# A minibinder for a Vms1/Ankzf1 peptidyl-tRNA hydrolase

The target was a Vms1/Ankzf1 family peptidyl-tRNA hydrolase from Haloferacales.

Target sequence: AQRVRDATVSVFSEPVVGPTPPSAGGRAPLVRRAAPCVALTDDAGVVSVALSPPRQPDDFDRWSDGFDLDPAWFHPTETTAVALVRGDLFALGRYEDGDLEFVEGFESDVKSAHSKGGFSQGRFERIREGQIDDHIDRCHEALDEFLGGGSGAGERAGDDADLVVLGERTVLGEFRDRAALTATVDASGDPETALTEASREFWTTRLYRL

Starting binder: MSEQPVPLDELIPAIPGGNSDDPEVRESAEEFVEQLRKHIPGKEFDPSQIPDDDEIVIKINYLPS

All structures and binding effects described here were predicted by computation, and none was measured.

## Helix 2 and the loop before strand 2

The first mutant was Q35F, in the binder's helix 2, where Q35 rested against target F67. Its predicted affinity came out behind that of the reference, meaning the best design so far, here the starting binder. The mutant could not be placed reliably on the target. A ring beside F67 might seem attractive, but the site may not suit a hydrophobic replacement for the polar amide.

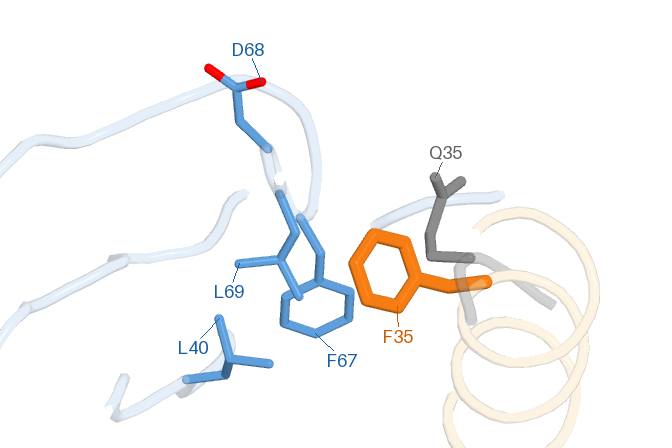
Q35F near target L40, F67 and L69, with the old side chain gray, the new one orange and target residues blue. Only one of the repeated predictions is pictured each time, with dashes for its possible hydrogen bonds; the text goes by what most predictions agree on, which may be fewer bonds.

E55Q removed the charge from a binder loop residue that touched target L30 and Y208 and formed a salt bridge with R33. The swap left predicted binding about unchanged. Q55 kept only the Y208 contact, while binder P41 picked up target H75. The salt bridge appeared dispensable, perhaps because exposed ion pairs compete with water. The reference stayed.

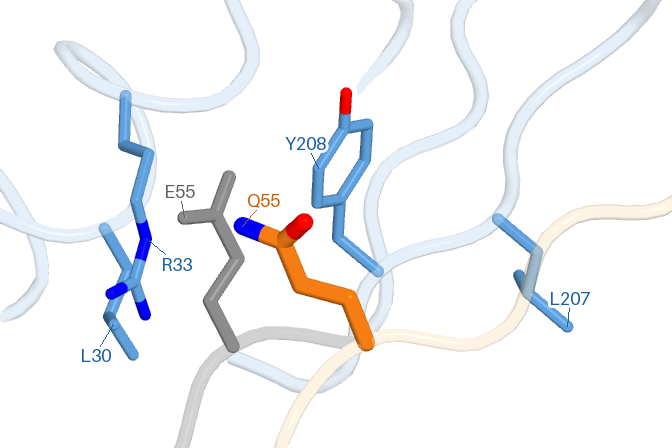
E55Q with target L30, R33 and Y208.

E24L altered a helix 2 residue whose backbone hydrogen-bonded to target R5. Its predicted effect was to reduce binding, and it was set aside. No dependable complex emerged. Leucine has the same backbone groups, so the old contact does not explain the loss.

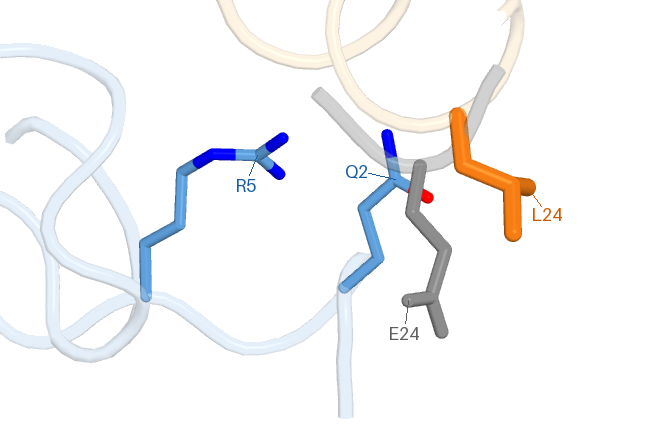
E24L beside target Q2 and R5.

## The strands and the hydrophobic face

K43H/V57I/L63E changed three binder positions. K43, in strand 1, grazed target H75; V57, in strand 2, lay against R206 and Y208; and loop residue L63 brushed R200. The combination was a predicted gain for binding and became the reference. I57 kept the same partners, H43 and E63 made no lasting contact, and binder P64 settled against target G98. Isoleucine suits a strand and may have covered its partners more fully, but no swap was isolated.

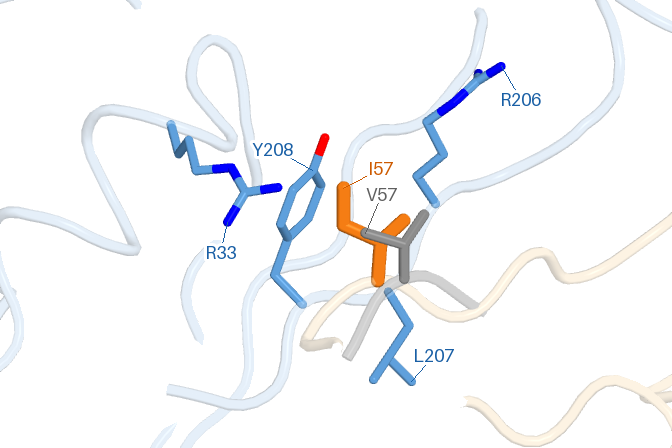
V57I among target R33, R206, L207 and Y208.

In I15M/E27N/I60V, binder loop residue I15 had touched target V49, helical E27 had no regular partner, and I60 in strand 2 had paired backbones with target T205. This mutant was dropped, as it was predicted to bind worse. Its position on the target was uncertain. Valine can still pair in a strand, so altered side-chain packing or a less stable helix may have been responsible.

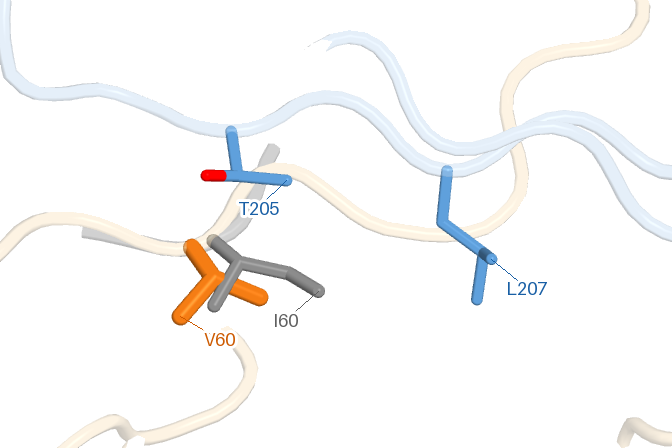
I60V next to target T205 and L207.

F32D replaced the helix 2 ring that sat against target V49, F67 and L207. Predicted affinity fell far behind the reference, and no trustworthy binding geometry was found. Aspartate is too short to fill the ring's space, and burying its charge among hydrocarbons is costly. This single swap suggested that F32 was a hydrophobic anchor.

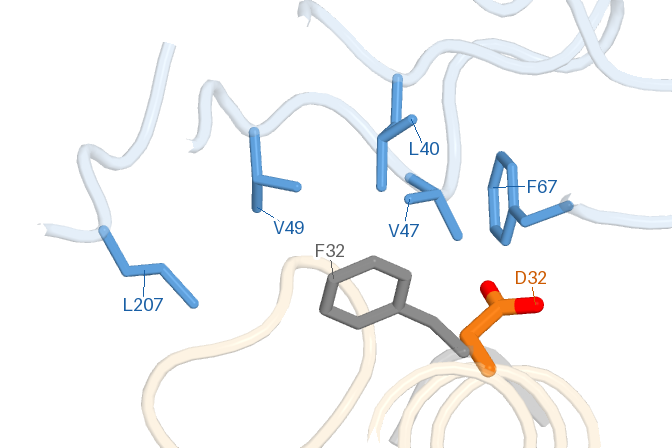
F32D with target L40, V47, V49, F67 and L207.

L11I/V25F/K59R spanned both binder helices and strand 2. L11 touched target L207, V25 touched V46, and K59 leaned on T204 near the positively charged R206. Together the swaps greatly weakened modelled binding and were discarded. The binding mode was unresolved. Branching close to the backbone at 11 or extra bulk at 25 could have disturbed the packing, while arginine retained the like charge near R206.

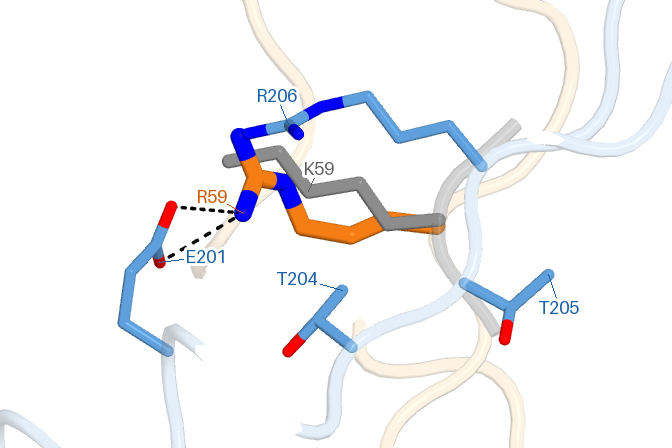
K59R with target E201, T204 and R206.

## The helix ends and neighboring loops

A14G/H39W/E55D involved binder A14 in helix 1 and loop residue E55, both now just skimming target R209, and H39 in helix 2, which contacted L69. The computed effect was to reduce binding, so the reference stood. The model offered no reliable arrangement. Glycine tends to loosen helices and tryptophan may have been too bulky, though neither could be blamed alone.

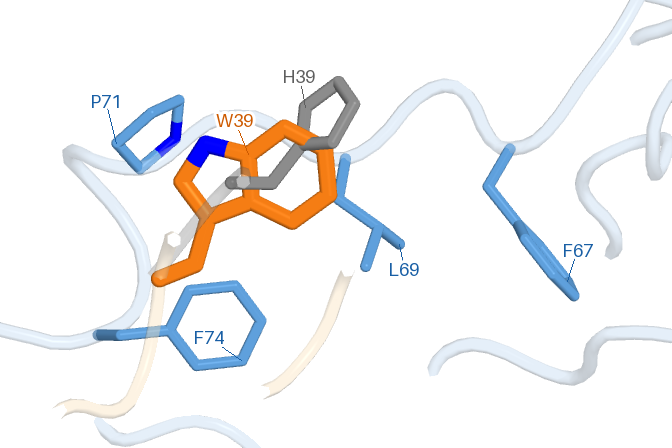
H39W near target F67, L69, P71 and F74.

E24A/E27L/I40E changed two helix 2 glutamates with no persistent target contact in the reference, along with binder loop residue I40, which lay on target F74. It was a large predicted loss for binding and was not kept. No convincing complex was obtained. Putting a carboxylate against F74 was a plausible cause, although the earlier E24L result showed that position 24 was also sensitive.

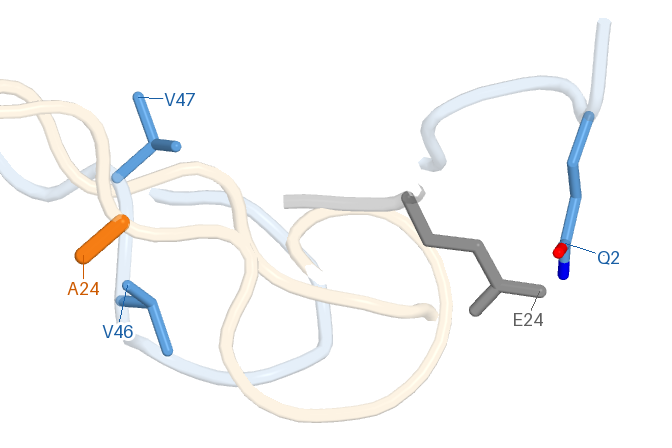
E24A, with the mutant laid onto the earlier design's pose, near target Q2, V46 and V47.

P16T replaced a binder loop proline that rested on target R209. The mutant was expected to bind worse and was dropped. Its placement was doubtful. Proline restricts the backbone while offering a nonpolar ring, and threonine may have given up both advantages.

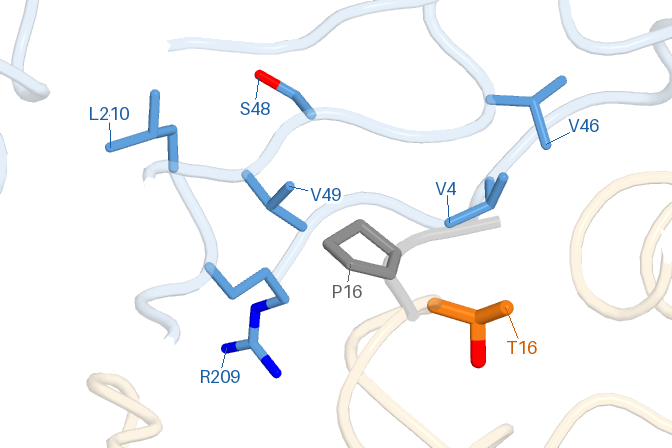
P16T with target V46, S48, V49 and R209.

## Helix 2 and the C-terminal tail

Q35V returned to the binder glutamine lying against target F67. Its computed affinity came out behind, leaving the reference in place. V35 touched both F67 and L69, so the added contact did not account for the result. Since phenylalanine had also lost here, glutamine's flexible, polar side chain may suit this spot better than either hydrophobic residue. Valine is also a poor helix former.

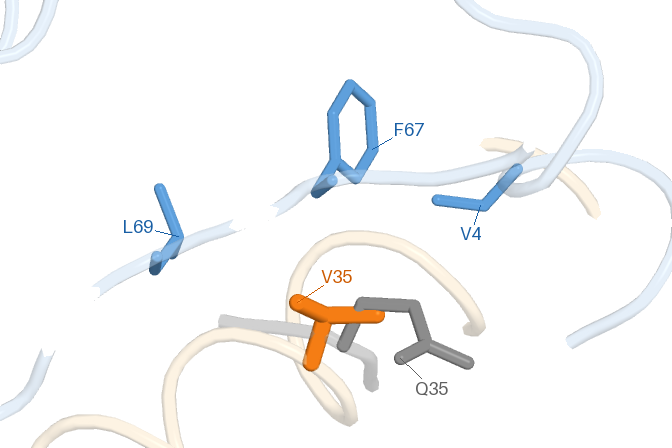
Q35V with target V4, F67 and L69.

In I15M/L36W/N61T, binder I15 had contacted target V49, L36 in helix 2 had nestled against L51 and L69, and N61 in strand 2 had lightly touched T204. The swaps sharply weakened predicted binding and were rejected. The mutant found no well-defined seat. Tryptophan may have overfilled the space at 36, but I15M had now appeared in two losing mutants and was also suspect.

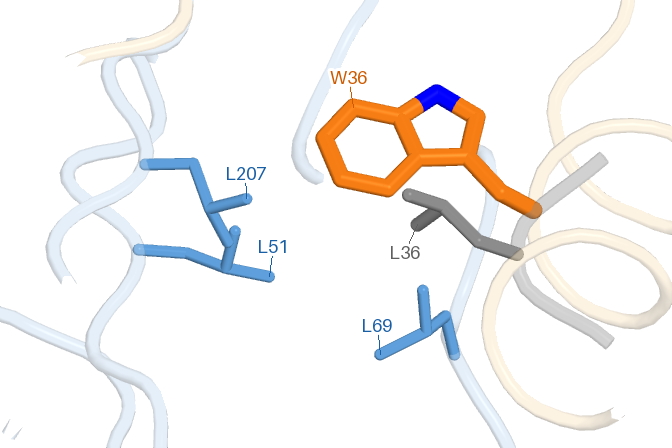
L36W against target L51, L69 and L207.

H39L/P64G/S65N combined a helix 2 swap with two in the binder's tail. H39 touched target L69, P64 touched G98, and S65 had no steady partner. The predicted effect was to improve binding, and this became the reference. L39 reached target F67, L69, P71 and F74, a nonpolar patch well suited to leucine. G64 only brushed G98 and D99, but N65 hydrogen-bonded to the backbone of D97 and, through its own backbone, to D99. Binder N61 also gained a hydrogen bond to target R200, and Y62 packed against G98. The helix, the tail or both could have supplied the gain.

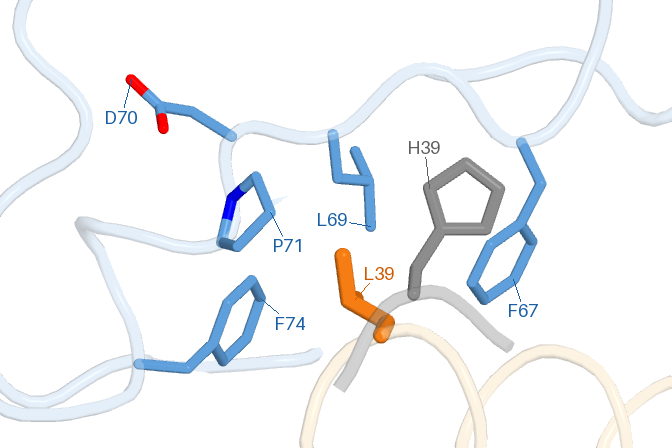
H39L with target F67, L69, P71 and F74.

## Charged contacts and the binder's loops

A14S/E55R/K59R came next. In the reference, binder A14 hydrogen-bonded through its backbone to target R209, E55 touched L30 and formed a salt bridge with R33, and K59 lay on T204. The mutant was a predicted loss for binding and was left behind. S14 only grazed R209, and R55 placed a positive charge against R33. R59 kept T204 and gained a salt bridge with target E201, but sat near R206. Binder E31 also met target R5. Given the neutral E55Q result, added repulsion seemed a likelier cause than the missing R33 bridge, though the swaps were not separated.

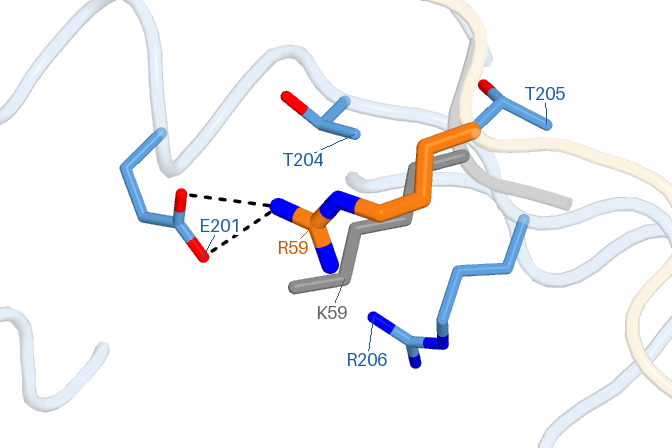
K59R beside target E201, T204 and R206.

I50D changed a binder loop residue that had no sustained contact with the target. This mutant was kept as the reference, being predicted to bind far better. D50 made no steady contact either, but its surroundings rearranged. Binder D53 formed a salt bridge with target R33, H43 took over from L39 on F74, and I56 moved from R209 to R206, which I57 released. The effect was probably indirect: aspartate may have favored a different loop shape or better complemented the arginines on this side of the target.

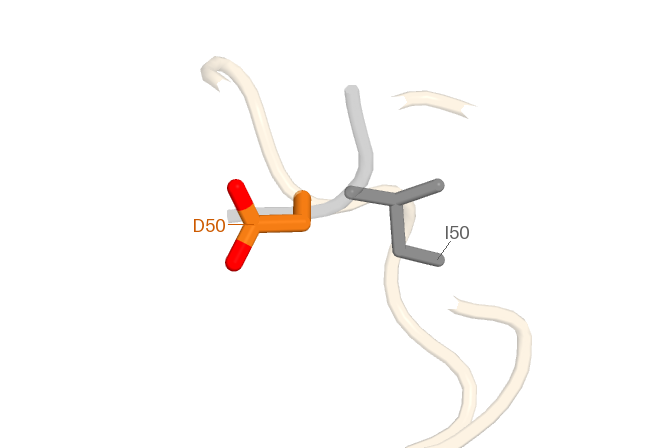
I50D, with no target residue close enough to be drawn.

I15V/G17N/S28R altered residues with only glancing contacts: binder loop residue I15 with target V47 and L207, its neighbor G17 with V46, and helical S28 with R3, V4, D42 and V47. Predicted affinity came out far behind, and the reference stayed. V15 lost touch, while N17 packed on V46 and hydrogen-bonded to its backbone. R28 formed salt bridges with target D42 and D43 and lay against A44 and V46. The whole binder shifted: E31 and E44 paired with target R5 and R200, and L39 regained F74, but L36 lost F67 and H43 lost its packing and hydrogen bond with F74. The larger side chains may have won polar contacts at the expense of the overall fit.

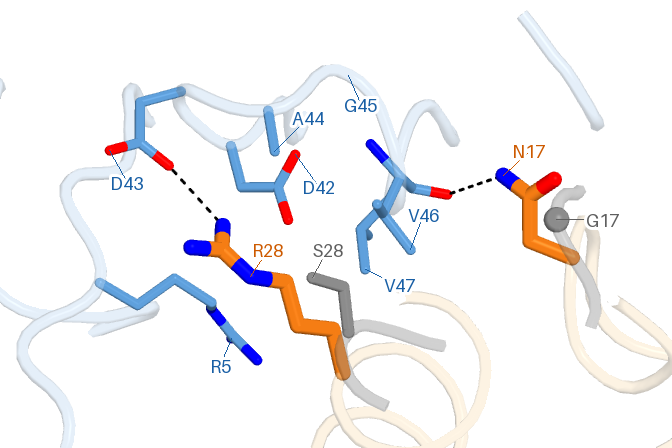
S28R and G17N near target D42, D43, A44 and V46.

## The whole interface

The best design carried H39L/K43H/I50D/V57I/L63E/P64G/S65N. It was predicted to bind far better than the starting binder, with a confidently modelled interface.

Final binder: MSEQPVPLDELIPAIPGGNSDDPEVRESAEEFVEQLRKLIPGHEFDPSQDPDDDEIIIKINYEGN

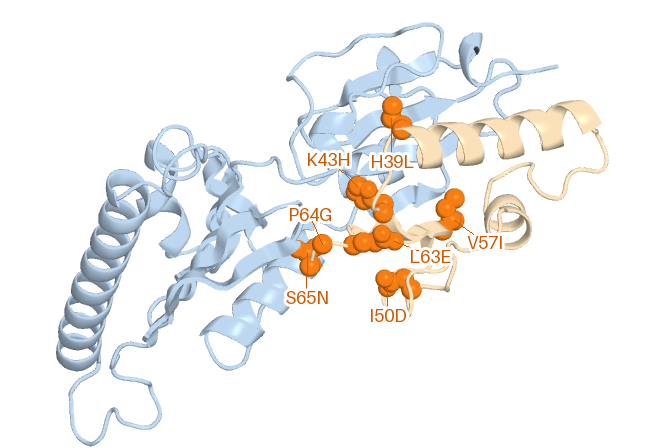
The final complex, with the target pale blue, the binder pale orange and side chains that differ from the start as orange spheres.

The predictions favored a hydrophobic face on binder helix 2. Its anchor was the aromatic F32, against target L40, V47, V49, F67 and L207, supported by medium-sized aliphatic residues at 25, 36 and 39. Binder I40 and H43 covered target F74. Glutamine was preferred at 35, and proline at 16, against target V49 and R209.

The models also favored a binder strand running along target T205 to R209, with isoleucines at 57, 58 and 60 supplying backbone hydrogen bonds and packing. Beyond it, binder N61 hydrogen-bonded to target T204, and the Y62 ring met H75, P76 and Y95. The preceding binder loop did best with aspartate at 50, accompanied by a salt bridge from D53 to target R33.

The predictions argued against a charge at binder position 32, against phenylalanine or valine at 35, and against leucine at 24. More tentatively, because these swaps came in groups, they disfavored acid at 40, positive charge at 55, and bulky residues at 25, 28, 36 or 39. New salt bridges alone were no assurance of better predicted binding.